Engineer: The site on this SET domain-containing protein-lysine N-methyltransferase from Myxococcota is mostly loop, mixing greasy side chains with charges and backbone groups. How does a 63-residue minibinder cover the former while satisfying the latter?

Target: MTGAARKREYLPASWLDPRLEVRPSPIDGHGIFATAPIEKGKTIIIWGGQVFTREDIAAGRALRRSYTAISEDLFLGNVAGQEHTADDYINHACDPAVWMLDEVTLATRRRLAVGDEVTIDYAMYLDADWEPEACRCGSRLCRGSITSEDWQKPELFERYGYHFSPFLNERIRKLRA

Starting binder: MTIPPMSDEDRERARRVFAADPNPPNDEFGAAYDEYGSEPPRLTPSEIVDLFADFLKRREAAQ

Analyst: It starts with Phe18 against the target's Leu11 to Trp15 stretch and Arg11 paired with target Glu9. All structures and outcomes here are predictions, with no measured affinity behind them.

Engineer: Is p.Asp27Gly + p.Val49Ile expected to enhance or reduce affinity?

Analyst: Expected to enhance it, and the pair becomes the running best. Loop residue 27 stops touching target Pro18. In helix 4, Ile49 keeps valine's contact with target Glu9 but loses Tyr10 and Leu11. These losses don't explain the gain, and neither substitution is isolated.

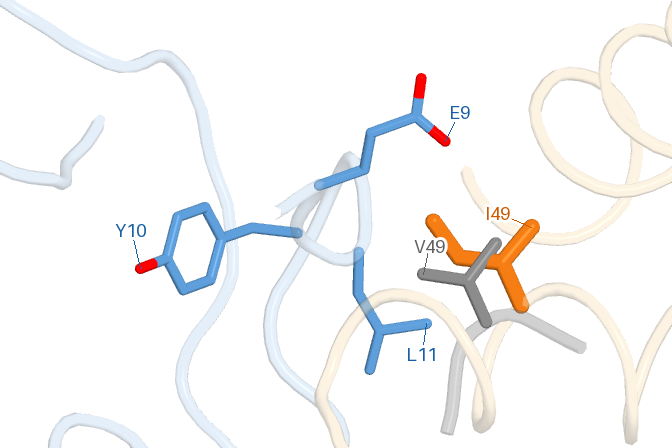
Binder p.Val49Ile beside target Glu9, Tyr10 and Leu11, with the old side chain gray, the new orange and target residues blue. In every panel, a dashed line is a polar contact in that particular model; the discussion ignores those that don't recur across predictions.

Engineer: With p.Tyr33Ala, is binding tightened or loosened?

Analyst: Seemingly neither, so the running best stands. Alanine gives up this helix 2 ring's packing on target Thr43 and Ile46, and binder contacts with target Arg6 also go. These appear dispensable here.

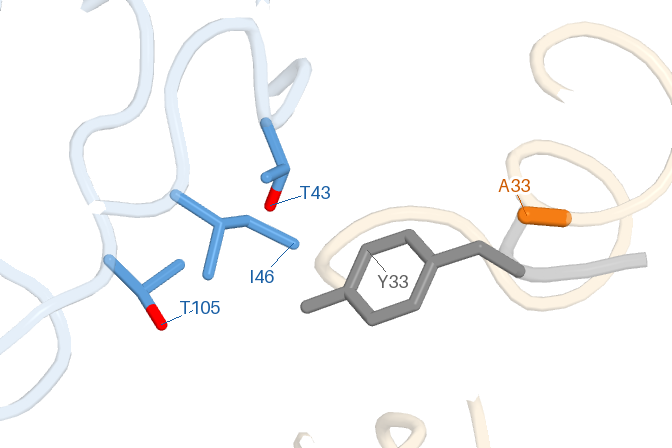
Binder p.Tyr33Ala near target Thr43, Ile46 and Thr105.

Engineer: Should p.Phe29Gly be considered a downgrade?

Analyst: Yes, a large predicted downgrade, with no reliable placement on the target. Phe29 rests on target Trp15. Glycine removes that aromatic contact and may also destabilize helix 2.

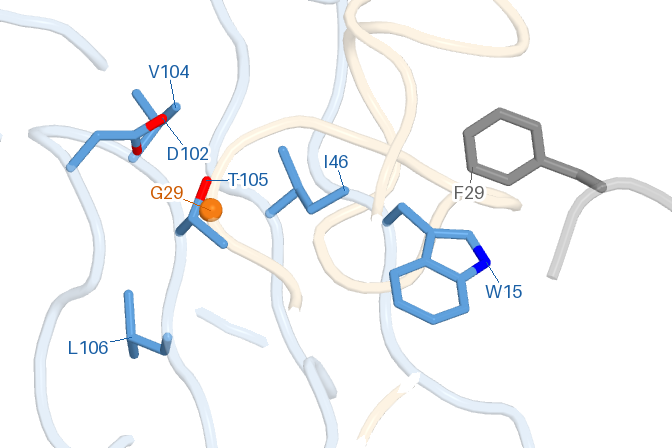
Binder p.Phe29Gly on the earlier pose, near target Trp15, Ile46 and Val104.

Engineer: Is p.Pro24Asp likely to raise or lower affinity?

Analyst: Expected to raise it greatly, making a new running best. The loop proline has no steady contact, whereas aspartate packs against target Trp15 and hydrogen-bonds to it, plausibly through the indole NH. Binder Phe29 also gains target Leu11 and Ile46, so better seating may contribute.

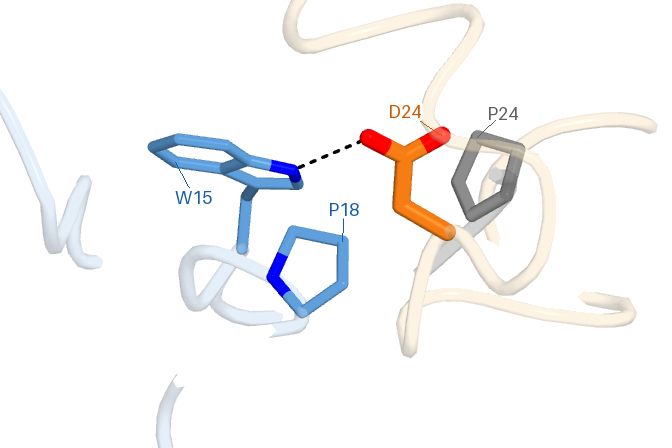
Binder p.Pro24Asp beside target Trp15 and Pro18.

Engineer: Does p.Gly30His + p.Pro41Asp tighten or loosen binding?

Analyst: Loosens it sharply, by the look of it, leaving no dependable pose. Gly30 in helix 2 grazes target Trp15, while Pro41 in helix 3 has no steady partner. Histidine may crowd the tryptophan, but this trial cannot separate the two.

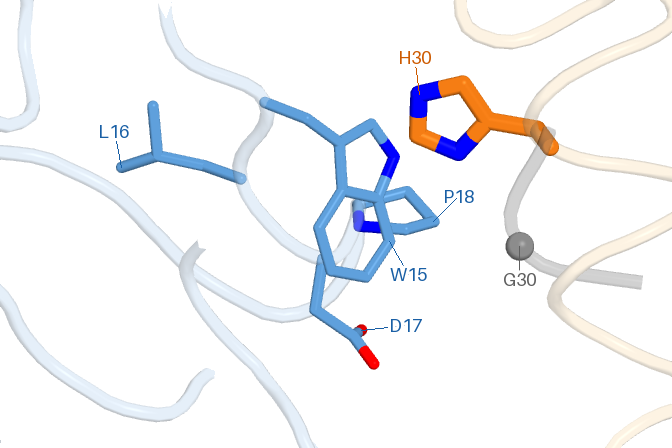
Binder p.Gly30His near target Trp15, Leu16, Asp17 and Pro18.

Engineer: Would p.Glu39Asn + p.Pro41Asp count as a downgrade?

Analyst: Yes, a severe one in the prediction, with the binder's position uncertain. Neither original helix 3 residue steadily touches the target, so contacts offer no explanation.

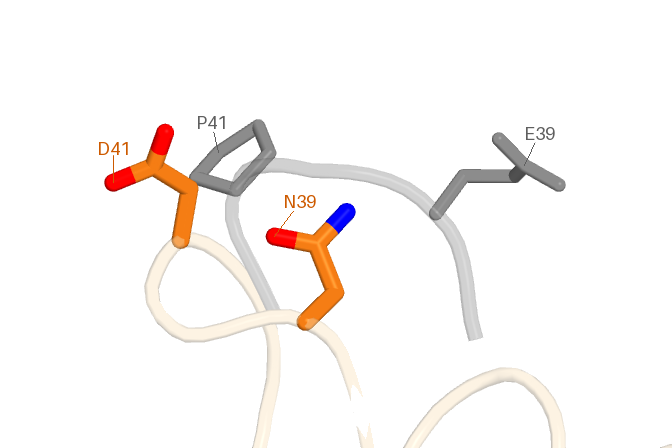
Binder p.Pro41Asp and p.Glu39Asn on the earlier pose, with no target residue close enough to draw.

Engineer: What is expected of affinity with p.Arg42Asp + p.Ile49Leu?

Analyst: A large reduction. Arg42 in helix 3 hydrogen-bonds to the backbone of target Leu101 and forms a salt bridge with Asp102. Aspartate loses both and may be repelled. Leu49 trades target Tyr10 for Leu11, and the pose shifts, so the cause could be shared.

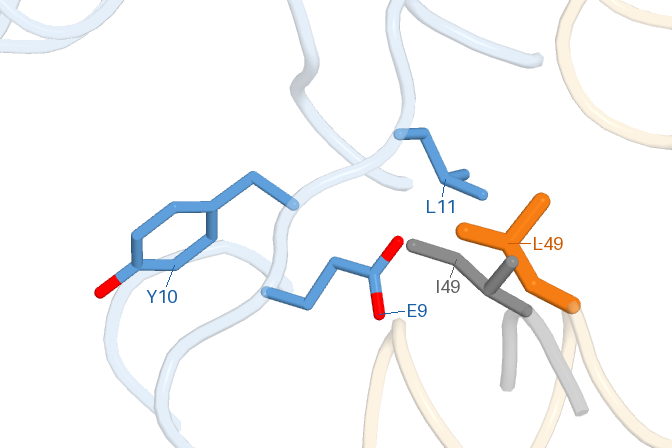
Binder p.Ile49Leu beside target Glu9, Tyr10 and Leu11.

Engineer: With p.Pro41Asp alone, is binding tighter or looser?

Analyst: Looser, by the look of it. Asp41 only brushes target Leu101, and neighbouring Arg42 loses its hydrogen bond to that residue's backbone. A bond gained between binder Ser46 and target Glu9 apparently doesn't compensate.

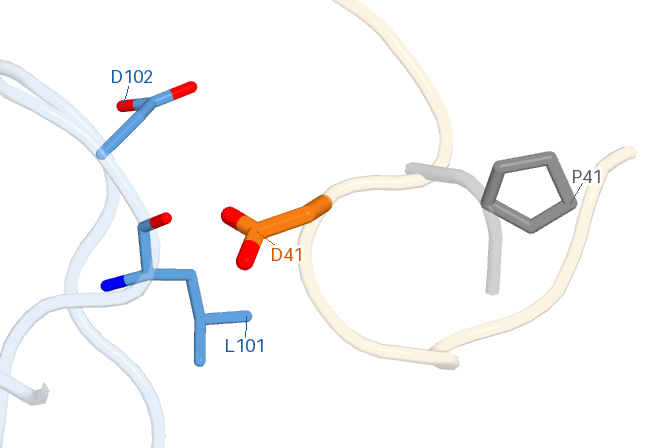
Binder p.Pro41Asp near target Leu101 and Asp102, with the old binder laid onto the new pose.

Engineer: Is p.Met6Leu + p.Arg11Tyr + p.Asn23Tyr a step down from the running best?

Analyst: Yes, a steep predicted drop, without a credible pose. Tyrosine cannot replace the salt bridge from Arg11 in helix 1 to target Glu9. In the loops, Met6 has no steady contact and Asn23 skims target Leu16. The lost charge is one possible cause.

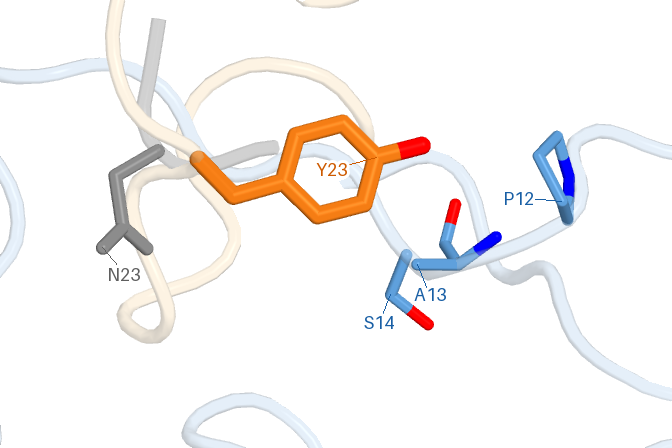
Binder p.Asn23Tyr on the earlier pose, near target Pro12, Ala13 and Ser14.

Engineer: Should p.Ala19Met + p.Ile48Glu enhance or reduce affinity?

Analyst: Expected to reduce it greatly, and no convincing complex emerges. Ala19 in helix 1 sits against target Pro12, where methionine may not fit. Ile48 in helix 4 lightly touches target Leu11 and Ile46, poor company for a charge.

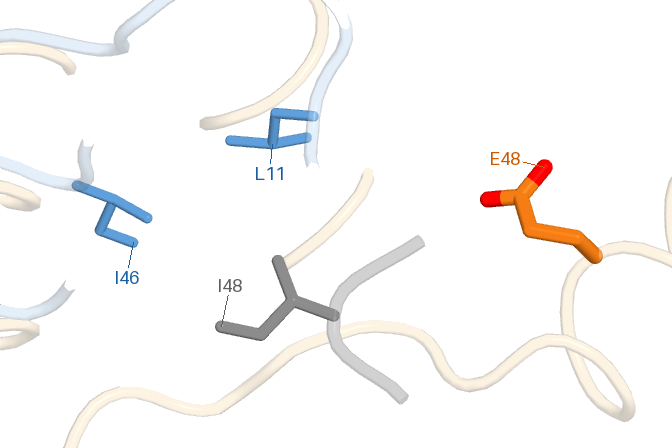
Binder p.Ile48Glu on the earlier pose, near target Leu11 and Ile46.

Engineer: Does p.Asp8Glu + p.Arg42Asp strengthen or weaken the hold?

Analyst: Weakens it greatly, as modelled. Asp8 in helix 1 has no steady contact, but the longer glutamate approaches the like charge of target Glu9. Asp42 again forfeits target Leu101 and Asp102. Both changes look electrostatically unfavorable.

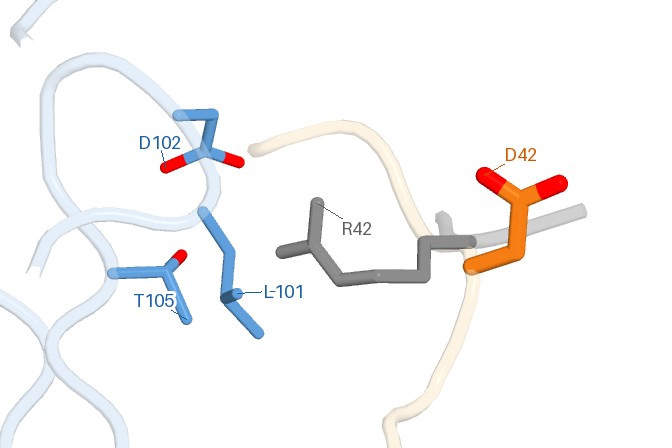
Binder p.Arg42Asp near target Leu101, Asp102 and Thr105.

Engineer: Is p.Phe18Tyr + p.Ile49Leu a downgrade?

Analyst: Yes, a large computed one, with no trustworthy pose. Phe18 in helix 1 nestles along target Leu11 to Trp15, perhaps leaving no room for a hydroxyl. Leucine also reshapes the side chain touching target Glu9 and Tyr10, so either could be responsible.

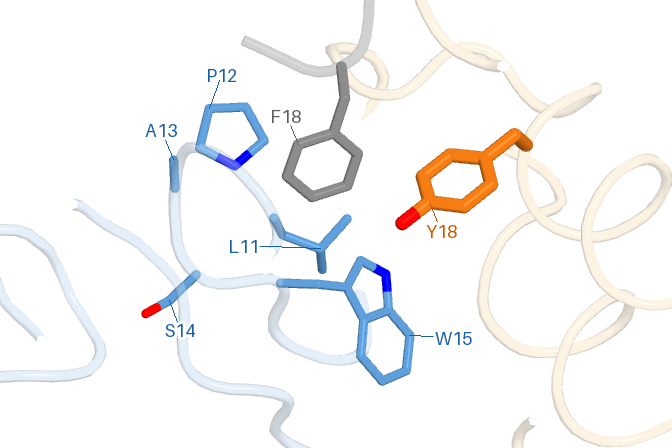
Binder p.Phe18Tyr on the earlier pose, beside target Leu11 through Trp15.

Engineer: Is p.Gly30His alone expected to help or hurt affinity?

Analyst: Expected to hurt it badly, with the pose unresolved. Glycine's close approach to target Trp15 probably leaves no space for a ring. This substitution could account for the earlier result with p.Pro41Asp.

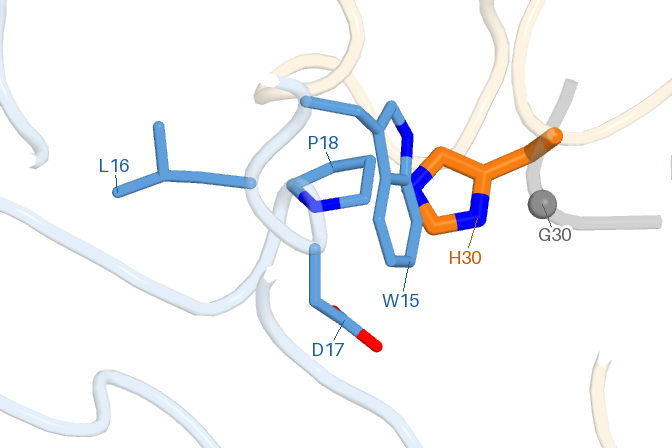
Binder p.Gly30His on the earlier pose, near target Trp15 through Pro18.

Engineer: With p.Gly30His + p.Glu39Asn + p.Pro40Phe, is binding tightened or loosened?

Analyst: Much loosened, by the look of it, again without a settled pose. Glu39 and Pro40 have no steady contacts to lose. Histidine near target Trp15 is damaging enough alone, so we learn little about its companions.

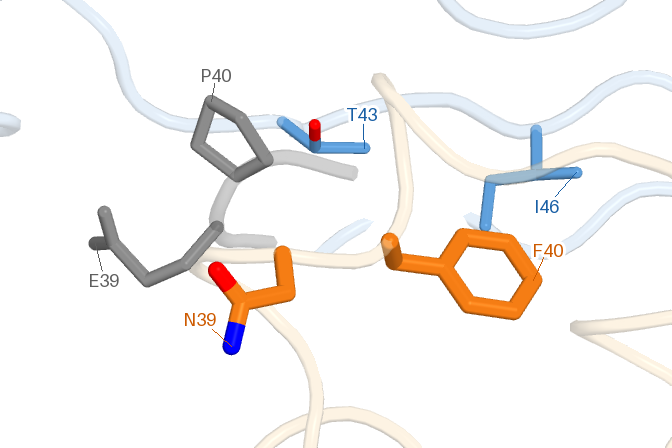
Binder p.Pro40Phe and p.Glu39Asn on the earlier pose, near target Thr43 and Ile46.

Engineer: Should we consider p.Phe18Leu + p.Tyr33Arg + p.Arg42Glu a downgrade?

Analyst: Yes, a major predicted one, with no reliable docking. It removes the ring along target Leu11 to Trp15, replaces the tyrosine now hydrogen-bonded to target Thr43, and reverses the charge facing target Asp102. Their separate costs are unknown.

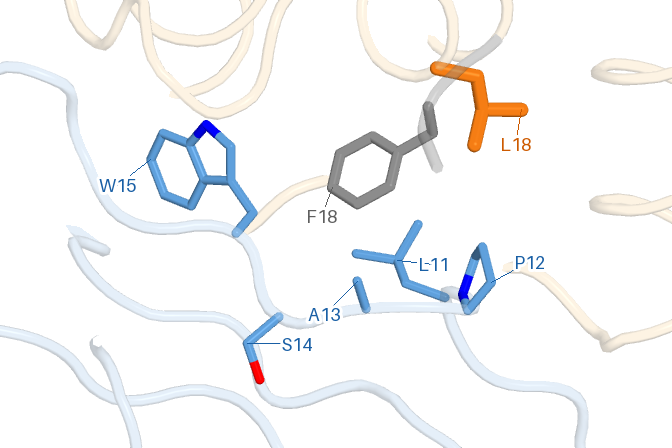
Binder p.Phe18Leu on the earlier pose, beside target Leu11 through Trp15.

Engineer: Is p.Arg11Leu + p.Asp24Asn expected to enhance or reduce affinity?

Analyst: Expected to reduce it sharply, leaving the placement uncertain. Leucine cannot pair with target Glu9, and neutral asparagine may accept a weaker hydrogen bond from target Trp15. Either might matter.

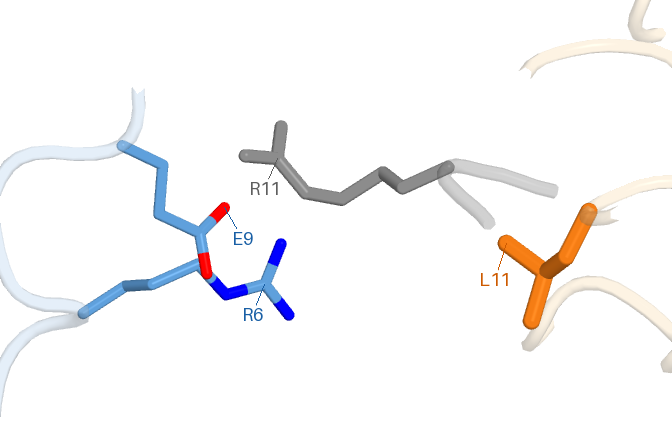
Binder p.Arg11Leu on the earlier pose, near target Arg6 and Glu9.

Engineer: Does p.Asp8Glu + p.Ser46Ala + p.Ile49Glu tighten or loosen binding?

Analyst: Loosens it greatly, it seems, and no firm pose appears. Ser46 in helix 4 bonds to target Glu9 backbone to backbone, which alanine could preserve. The likelier trouble is Glu49 replacing nonpolar packing with a like charge beside that glutamate, with Glu8 also nearby.

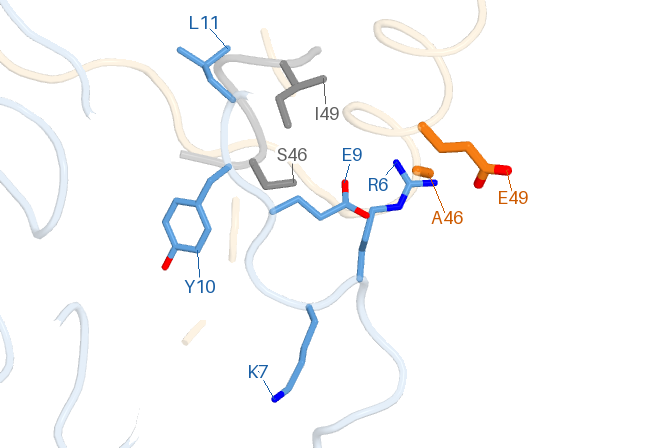
Binder p.Ile49Glu and p.Ser46Ala on the earlier pose, near target Arg6, Glu9, Tyr10 and Leu11.

Engineer: Would p.Arg15Gln + p.Phe29Leu be a downgrade?

Analyst: Yes, a large one as computed, lacking a dependable pose. Arg15 in helix 1 hydrogen-bonds to the backbone of target Tyr10 and lies on Pro12. Glutamine may fall short, and leucine may cover target Leu11, Trp15 and Ile46 less well than Phe29.

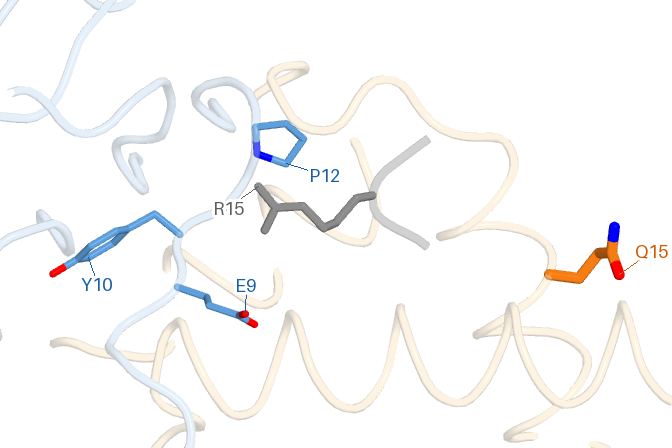
Binder p.Arg15Gln on the earlier pose, near target Glu9, Tyr10 and Pro12.

Engineer: Is p.Glu39Asn + p.Pro40Phe + p.Pro41Asp expected to enhance or reduce affinity?

Analyst: Expected to enhance it, and it becomes the running best. None of the old residues has a steady contact. In a shifted pose, Phe40 packs on target Trp15 and Ile46, Asp41 forms a salt bridge with target Lys42, and Asn39 stays free. Binder Phe18 loses target Trp15 while Tyr33 gains it, and Phe29 releases target Leu11 and Ile46. The same variant without Phe40 fares far worse, so the ring appears to make this combination work.

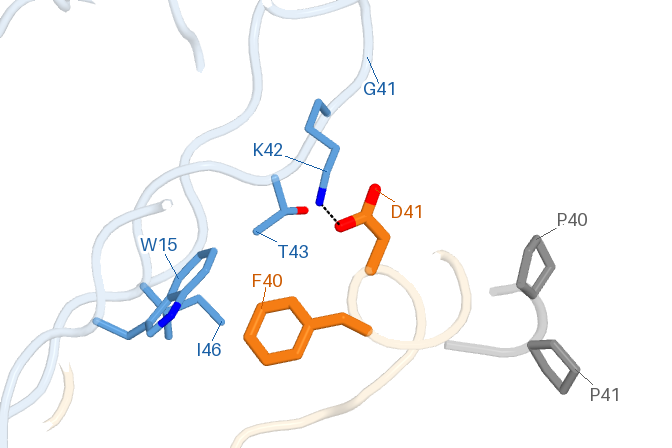
Binder p.Pro41Asp and p.Pro40Phe near target Trp15, Lys42 and Ile46, with the old binder laid onto the new pose.

Engineer: Which design is best overall?

Analyst: That one, carrying p.Pro24Asp + p.Asp27Gly + p.Glu39Asn + p.Pro40Phe + p.Pro41Asp + p.Val49Ile. It is predicted to bind far better than the start, with a confidently modelled interface.

Final binder: MTIPPMSDEDRERARRVFAADPNDPNGEFGAAYDEYGSNFDRLTPSEIIDLFADFLKRREAAQ

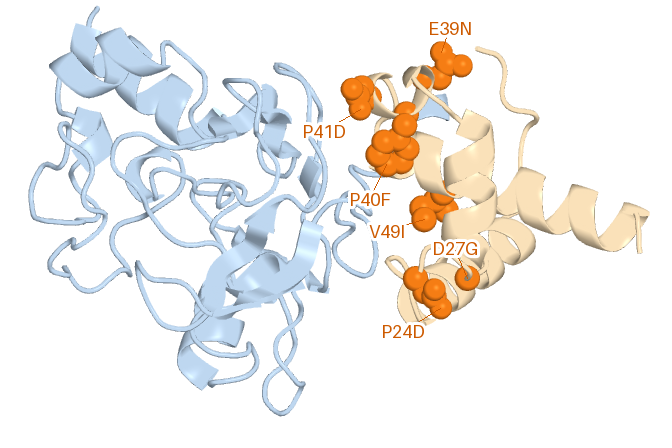
The final complex, with target pale blue, binder pale orange and side chains differing from the start as orange spheres.

Engineer: What does this target want from a binder?

Analyst: The predictions favor aromatic cover for target Trp15, from binder Phe29 and Phe40, the latter also reaching target Ile46. Binder Phe18 and small Ala19 meet target Pro12, while Pro45, Ile48 and Ile49 give target Leu11 nonpolar company. Around these, binder Arg11 and Arg15 pair with target Glu9, and Asp41 with target Lys42, though that aspartate appears in an improvement only alongside Phe40.

Some preferences may depend on the pose: binder Asp24 brings a large predicted gain, and variants with acids replacing Arg42 fare poorly, yet neither residue holds a steady contact in the final complex. The predictions argue against bulk at binder position 30 and stripping the ring from 29. More tentatively, since those substitutions come in combination, they disfavor changing Phe18, removing either arginine near target Glu9, or placing acids at 48 and 49.